# Redesigning a minibinder against an IDEAL domain-containing protein

A tryptophan stood out at this site, on a strand that also carried a pair of arginines, with histidine-bearing loops nearby. The target was an IDEAL domain-containing protein from Paenibacillaceae, possibly just one domain of it, and the binder was a helical miniprotein of 93 residues. All structures and binding effects here were computed, not measured, and may be mistaken.

Target sequence: MNSIVTCKCIGNYGHAITKGKSYEVIESSEGKFRISGDHGRRVWISKAYFIEGNTEVPILNNWKLDDDINDYELIEVTLTFTNKSRRWCLITTPEKLKTYFNERESDPPGIYLQHLIIVKTLTEDDIDRTLFFLDNQDELFTASKPLE

Starting binder: NEEIEEFAKEILEKLVEIFEKGDKEELDELVDYYSEYAGYDEEDVKDLLEDGYEMLEYNGYENMSEEEREQFEDDLYEIIKDELEEIEEKKNQ

This is the structural model for those sequences.
Amino acid sequence: MNSIVTCKCIGNYGHAITKGKSYEVIESSEGKFRISGDHGRRVWISKAYFIEGNTEVPILNNWKLDDDINDYELIEVTLTFTNKSRRWCLITTPEKLKTYFNERESDPPGIYLQHLIIVKTLTEDDIDRTLFFLDNQDELFTASKPLE
Amino acid sequence: NEEIEEFAKEILEKLVEIFEKGDKEELDELVDYYSEYAGYDEEDVKDLLEDGYEMLEYNGYENMSEEEREQFEDDLYEIIKDELEEIEEKKNQ
């Protein structure tokens, strides 16, 4: 009986695996599983991209900006996942971040910002592609914090 | 080993070259070369080379900056090397 694994990260294998999909393990080596990919070919992929078993993996479903981008330099974002959980992050652009930093009146001359994601523009397309990319790389949870 | 590292480097260079030409049929020559000359299983070499080519295509290699290409090539090299190690182990059984 072959074991089952569930993809949590696609890495560079987006042609072969899909986040949240389960695969039967054909062969195992020390650090890799061999699976039949979405394209129908056998491929060796790092075990780090998988969770053991047919496990439900939360996948980003949608996002919503909680702030008016014209009024704020750091924009709050609510993320909603397929398991209905919600998470929070901040999003900004290089230009907005520069403005935010330069308008600081206090000493010291540096800042620390947790859960900040930087995009080229605050267009829907740039935000959407960035957030889903981070989710597909299993990085979005680290870049965000849970909402109650 | 050093030979697998040299093969992985050669394969990476040839995959990029073939991808930039857009002539996927040239992969068949690499399959023949490594299956015959290095003694690797033909199906395994074919799978490796086709996946490598598709990684370049799917991840948009042609649109990457020079810095992005360097990082992607380092990642792809390690993937190819690790796969060749599995193929080499199978050959020696």

The binder met the target through helices 3 and 4. At each step, a script made one or more replacements in the incumbent, the best design so far, and the variant was compared with it.

## Step 1: E83D

Binder Glu83, on helix 4, lay against target Trp44. Shortening it to aspartate gave a better predicted binder, which became the incumbent. Asp83 left the tryptophan and formed a salt bridge with target Lys32. The shorter side chain probably placed the same negative charge where the lysine could use it.

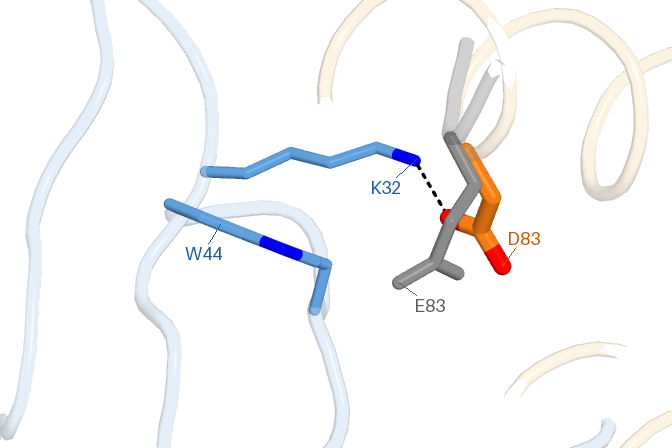
E83D near target Lys32 and Trp44, with the old side chain in gray, the new one in orange and target residues in blue. The close-ups each come from a single predicted structure, whose polar contacts are dashed; the text counts only contacts that most of the models share.

## Step 2: D51S

On helix 3, binder Asp51 hydrogen-bonded to target His15 and His39 and formed a salt bridge with Arg41. The serine variant scored below the incumbent and was dropped. Ser51 only grazed target His15 and Val43. A small neutral hydroxyl apparently could not replace the carboxylate's network here, despite some added packing elsewhere.

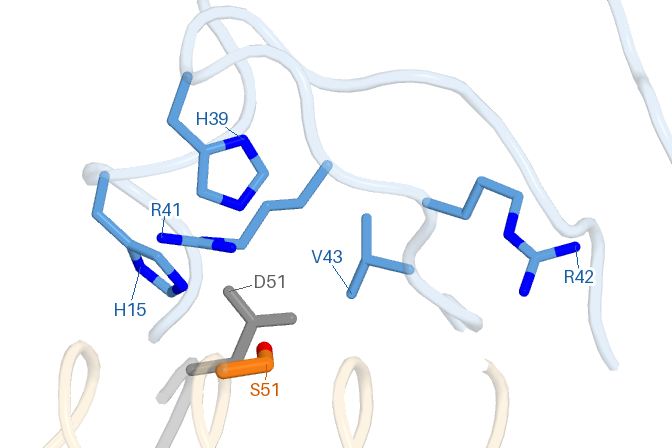
D51S with target His15, His39, Arg41, Arg42 and Val43.

## Step 3: Y58E

Binder Tyr58, further along helix 3, rested on the target loop at Gly14 and His15. Glutamate in its place was expected to reduce affinity sharply and was not kept. The variant could not be placed reliably on the target, so its contacts were unknown. Glycine leaves the backbone exposed, a surface that plausibly suited a flat ring much better than a charged, flexible chain.

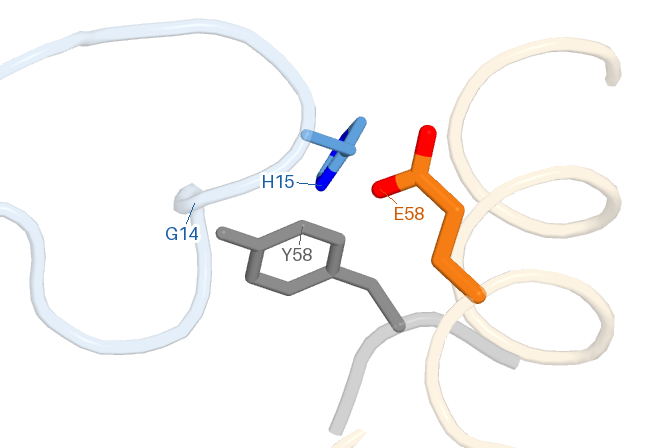
Y58E beside target Gly14 and His15.

## Step 4: D82I

Binder Asp82, on helix 4, leaned on target Lys32. With isoleucine there, the design was a poorer predicted binder, and the incumbent stayed. Ile82 still touched the lysine, but binder Glu43, Asp44 and Asp47 lost their salt bridges to target Arg42. Removing an acid from a basic surface may have weakened the attraction and shifted the binder.

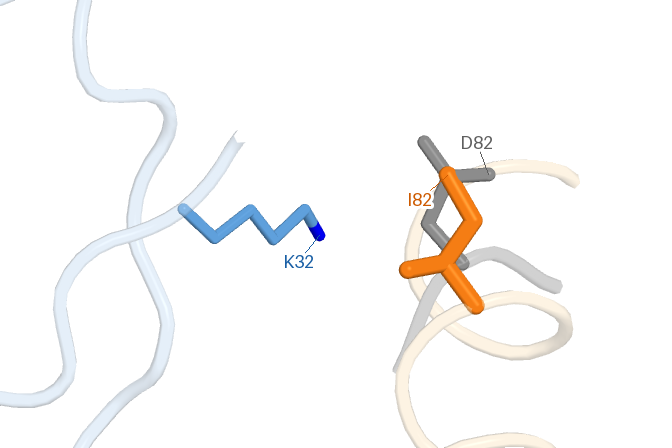
D82I beside target Lys32.

## Step 5: E86L

Binder Glu86, on helix 4, hydrogen-bonded to target Ser29 and lay against Trp44. The leucine variant scored far above the incumbent and took its place. Leu86 gave up the hydrogen bond but stayed on the tryptophan, while binder Asp51 gained contact with target Val43. Leucine likely covered the indole ring without the cost of stripping water from a carboxylate.

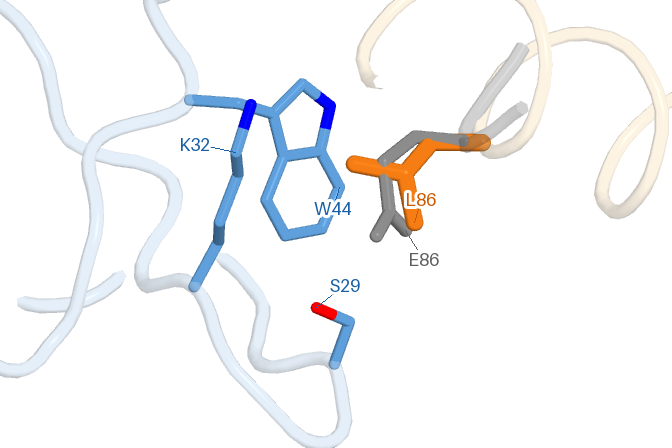
E86L with target Ser29, Lys32 and Trp44.

## Step 6: E3L, D51S and G52S

Binder Glu3 and Gly52 had no lasting target contacts, whereas Asp51 engaged target His15, His39, Arg41 and Val43. The triple replacement scored about level with the incumbent and was not adopted. Leu3 and Ser52 stayed clear of the target, but this time Ser51 hydrogen-bonded to His15. Binder Asp47 gained a salt bridge to target Arg34, while binder Ile79 left target Tyr13. The new polar contacts may have offset the loss of Asp51, though no single replacement could be credited.

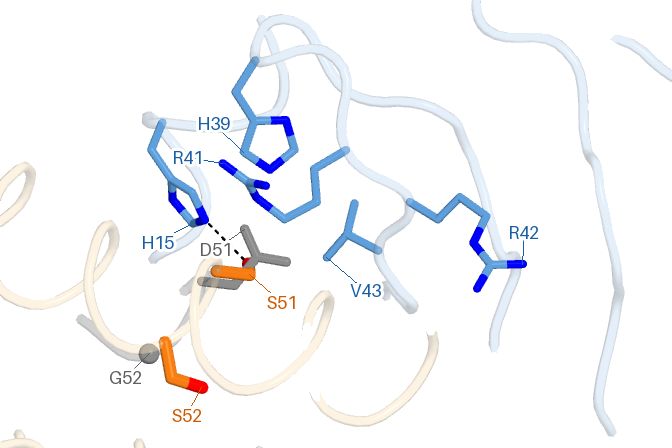
D51S and G52S with target His15, His39, Arg41, Arg42 and Val43.

## Step 7: E5K

Binder Glu5, on helix 1, made no regular contact with the target. Reversing its charge left predicted affinity essentially unchanged, and the incumbent remained. Lys5 made no regular contact either, so the position was probably too remote to matter.

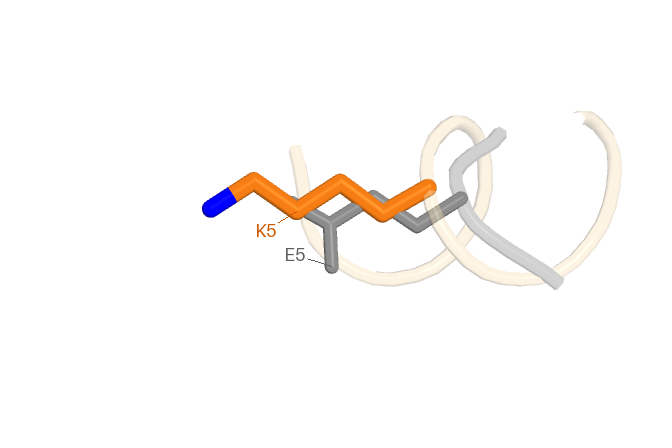
E5K, with no target residue close enough to be drawn.

## Step 8: E5K, D51S and N59K

Binder Glu5 lay outside the interface, Asp51 held its network around target His15, His39 and Arg41, and Asn59 hydrogen-bonded to the backbone of target Asn12. The combination was a far poorer predicted binder and was discarded. Ser51 merely brushed the target, and Lys59 hydrogen-bonded to Asn12, though no longer to its backbone. Since E5K alone had been neutral, the loss probably came from the other replacements, which together made helix 3 more positive opposite a basic site.

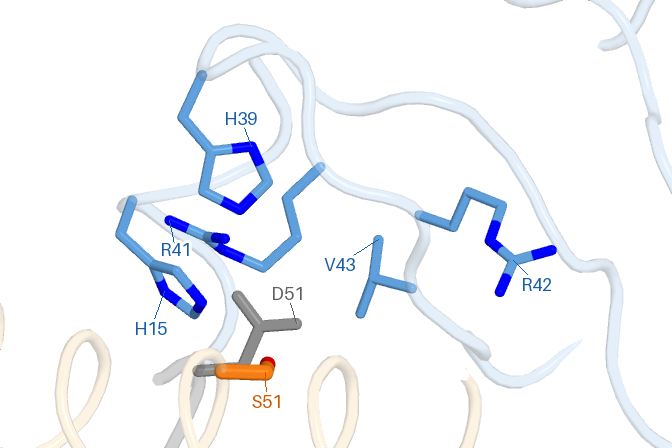
D51S with target His15, His39, Arg41, Arg42 and Val43.

## Step 9: E50F

Binder Glu50, on helix 3, lay along target Arg41 and formed a salt bridge with it. Phenylalanine scored much the same, so the incumbent was retained. Phe50 still rested on the arginine, and binder Asp47 gained a salt bridge to target Arg34. The lost ion pair may have been dispensable because binder Asp51 and Glu54 also paired with Arg41.

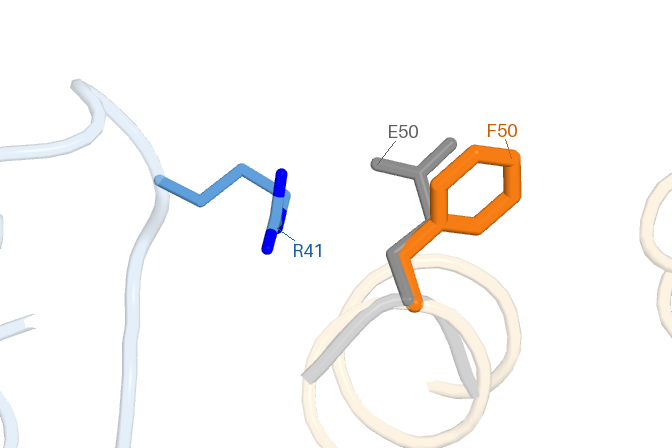
E50F beside target Arg41.

## Step 10: D23E

Binder Asp23 sat in a loop with no persistent target contact. Lengthening it to glutamate made no appreciable difference to predicted affinity and was not carried forward. Glu23 also stayed off the target. Binder Asp51 lost its contact with target Val43, apparently at little cost.

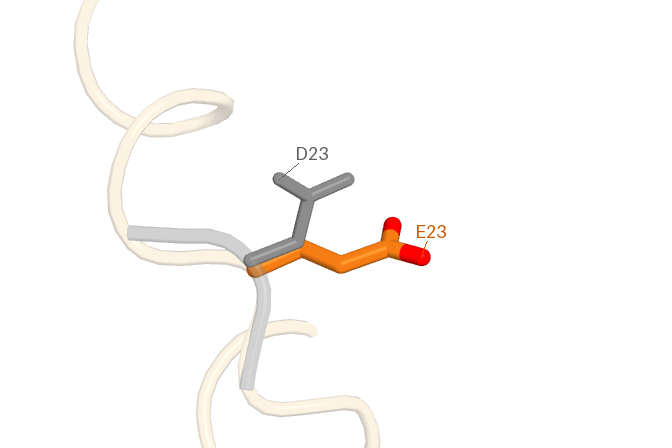
D23E, with no target residue within drawing range.

## Step 11: D83F

Binder Asp83 formed the salt bridge to target Lys32. Replacing it with phenylalanine was expected to reduce affinity greatly, and the variant was set aside. Phe83 lay against target Trp44, much as the original glutamate had, while binder Asp82 took over the pairing with Lys32. This suggested that position 83 was better used for a short acid than for bulk against the tryptophan, even when a neighbor supplied the charge.

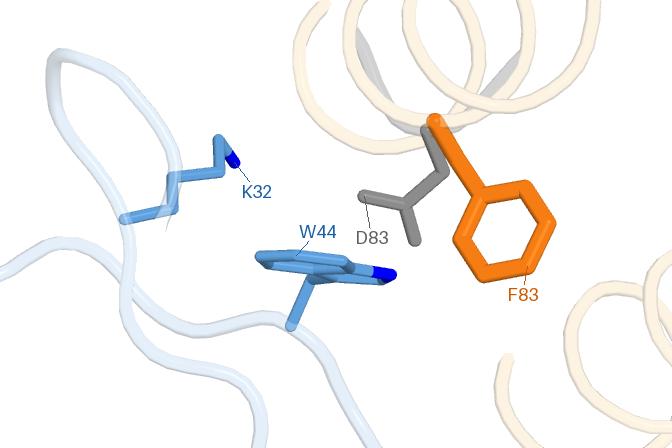
D83F with target Lys32 and Trp44.

## Step 12: E43N

Binder Glu43, on helix 3, formed a salt bridge with target Arg42. The asparagine variant scored on a par with the incumbent and did not displace it. Asn43 hardly reached the arginine. With binder Asp44 and Asp47 nearby to serve Arg42, this acid was probably redundant.

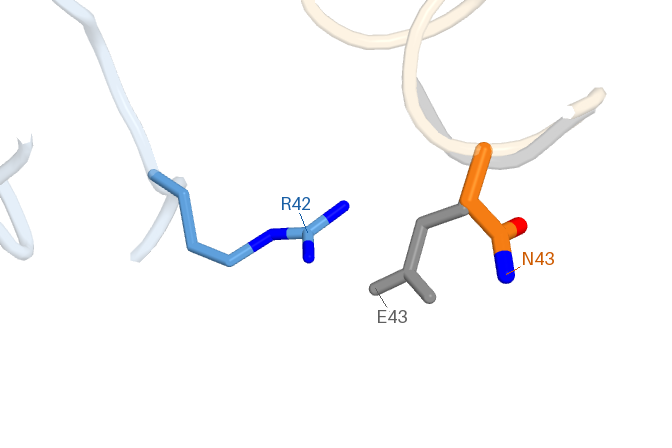
E43N beside target Arg42.

## Step 13: Y58L

Binder Tyr58 covered target Gly14 and His15. Leucine there produced a much poorer predicted binder, which was dropped. Leu58 touched the same residues, but binder Asn59 lost its hydrogen bond to the Asn12 backbone of the target, and binder Asp51 left target Val43. Hydrophobicity alone seemed insufficient: the tyrosine's broad, flat shape may have seated helix 3 against the loop.

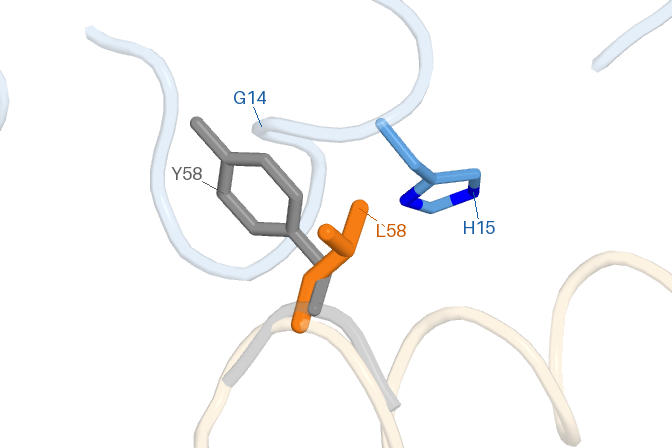
Y58L beside target Gly14 and His15.

## Step 14: Y40W, E50F and D82E

Binder Tyr40 sat in a loop with no stable target contact, Glu50 paired with target Arg41, and Asp82 leaned on target Lys32. Together the replacements were expected to enhance affinity, and all were carried into a new incumbent. Trp40 stayed off the target and Phe50 only skimmed Arg41, while Glu82 added a salt bridge to Lys32 and binder Asp47 gained one to target Arg34. The longer reach of Glu82 was a plausible explanation, especially as E50F alone had been neutral, but D82E was never isolated.

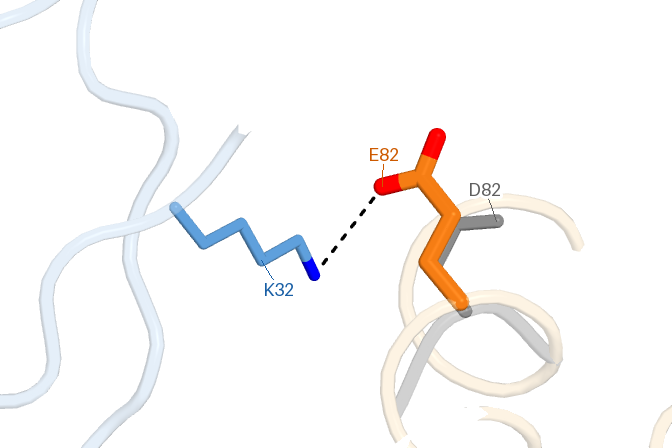
D82E beside target Lys32.

## Step 15: E54N, Y58E and L86K

Binder Glu54 touched target His15 and paired with Arg41, Tyr58 covered Gly14 and His15, and Leu86 rested on Ser29 and Trp44. This variant scored far below the incumbent and was not kept. No dependable binding arrangement emerged. Y58E alone had done the same and may have been sufficient, so little could be learned about the other replacements.

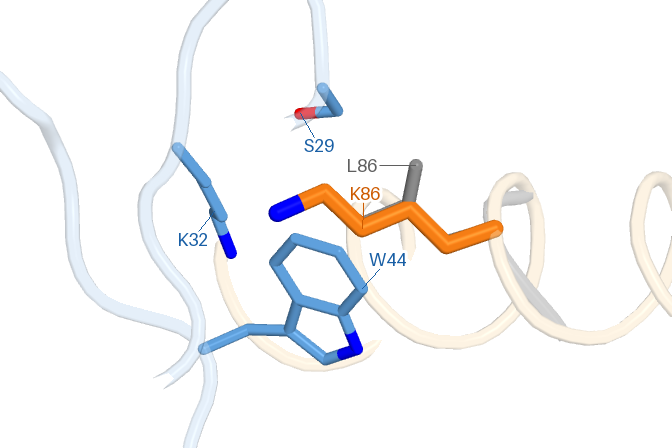
L86K with target Ser29, Lys32 and Trp44, the variant being laid onto the earlier design's pose.

## Step 16: N59Y, L86K and K90R

Binder Asn59 hydrogen-bonded to the backbone of target Asn12, Leu86 rested on target Ser29 and Trp44, and Lys90 sat near the like charges of target Arg34 and Arg42. The variant was a comparable predicted binder, and the incumbent stood.

Tyr59 hydrogen-bonded to the target backbone at Asn12 and Gly14. Lys86 lay on Trp44, perhaps using its hydrocarbon stem as leucine would. Arg90 paired with target Glu27 but remained near Arg34. Meanwhile, binder Asp51 lost its salt bridge to target Arg41, and helix 3 lost some packing. Gains and losses may have canceled.

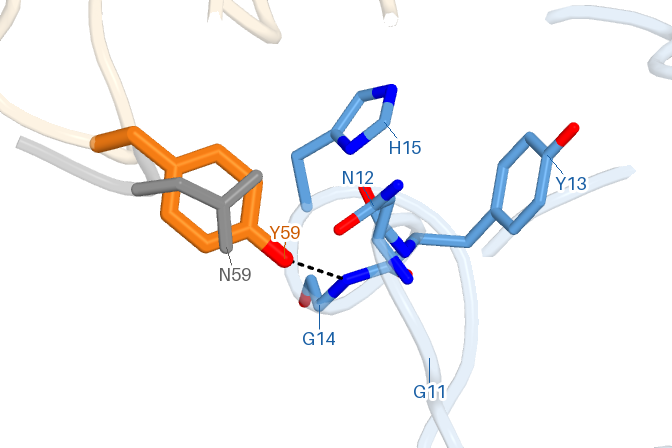
N59Y along the target loop from Gly11 to His15.

## Step 17: D83N

Binder Asp83 paired with target Lys32, now alongside Glu82. Its amide counterpart was expected to reduce affinity and was discarded. Asn83 made only glancing contact with Lys32 and Trp44, and binder Met55 left target Asn12. Because asparagine is nearly the same size as aspartate, the result pointed to a need for the charge itself.

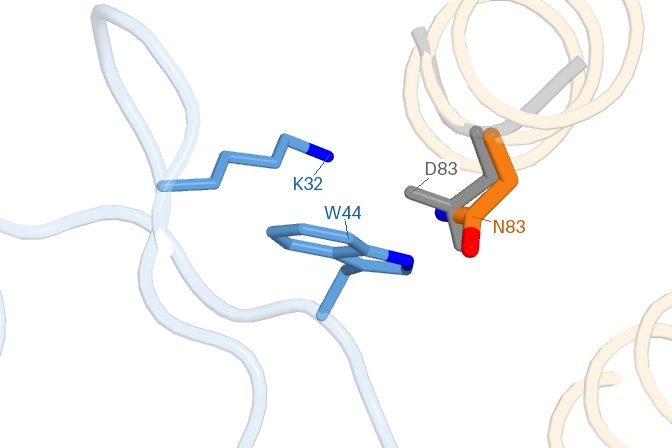
D83N with target Lys32 and Trp44.

## Step 18: D44Y, Y58A and L86S

Binder Asp44 formed salt bridges with target Arg34 and Arg42, Tyr58 covered target Gly14 and His15, and Leu86 rested on target Ser29 and Trp44. The combination was a far poorer predicted binder and was dropped.

Tyr44 traded the salt bridges for a hydrogen bond to target Glu27 and packing on Glu27 and Arg34. Ala58 reached only His15, while Ser86 hydrogen-bonded to Ser29 and still touched Trp44. Binder Asp51 also lost its pairing with target Arg41. Losing the ring at 58 fitted the earlier results, but the blame could not be divided.

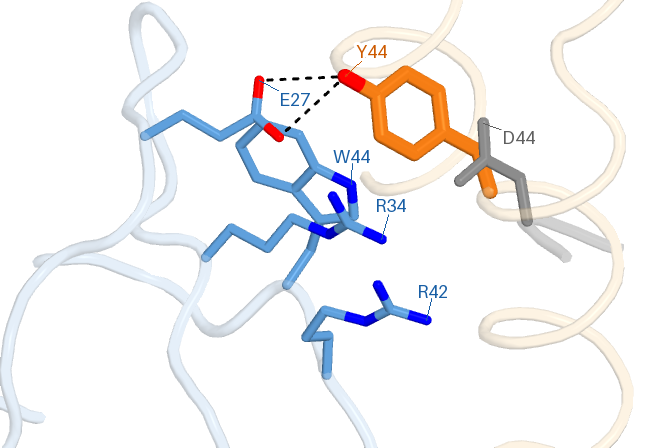
D44Y with target Glu27, Arg34, Arg42 and Trp44.

## The final design

The best design came from step 14 and carried Y40W, E50F, D82E, D83E's reverse (E83D) and E86L. It scored far above the starting binder, with a confidently predicted interface.

Final binder: NEEIEEFAKEILEKLVEIFEKGDKEELDELVDYYSEYAGWDEEDVKDLLFDGYEMLEYNGYENMSEEEREQFEDDLYEIIKEDLELIEEKKNQ

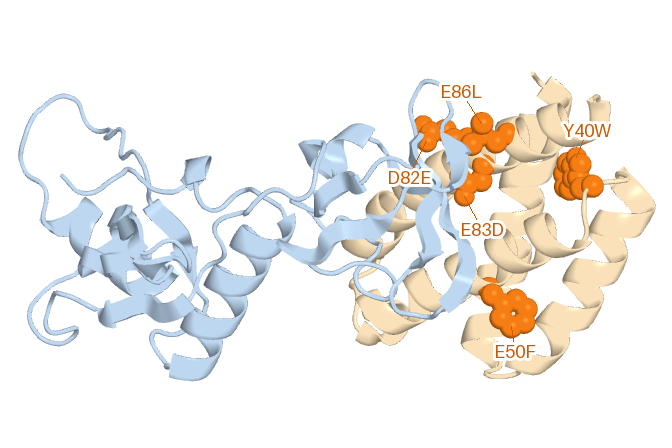
The final complex, with the target in pale blue, the binder in pale orange and side chains that differ from the start as orange spheres.

## What the target wanted

The predictions favored an acidic binder face with well-fitted packing at particular spots. On helix 4, they preferred leucine to glutamate at 86, against target Trp44, with lysine tolerated in one combination. Target Lys32 called for a short acid at 83, where glutamate, asparagine and phenylalanine all fared worse, and probably another acid at 82.

On helix 3, they favored tyrosine at 58, over target Gly14 and His15, and aspartate at 51, among target His15, His39 and Arg41. Binder Asp44, Asp47 and Glu54 paired with the target's arginines, while Met55, Asn59, Phe72 and Ile79 lined its Asn12 to His15 loop, although none was tested alone. Binder positions 5, 23, 43 and 50 accepted the replacements tried.

The changes to avoid, by these predictions, were removing the ring at 58, neutralizing 82 or 83, and giving up Asp51 without compensating contacts.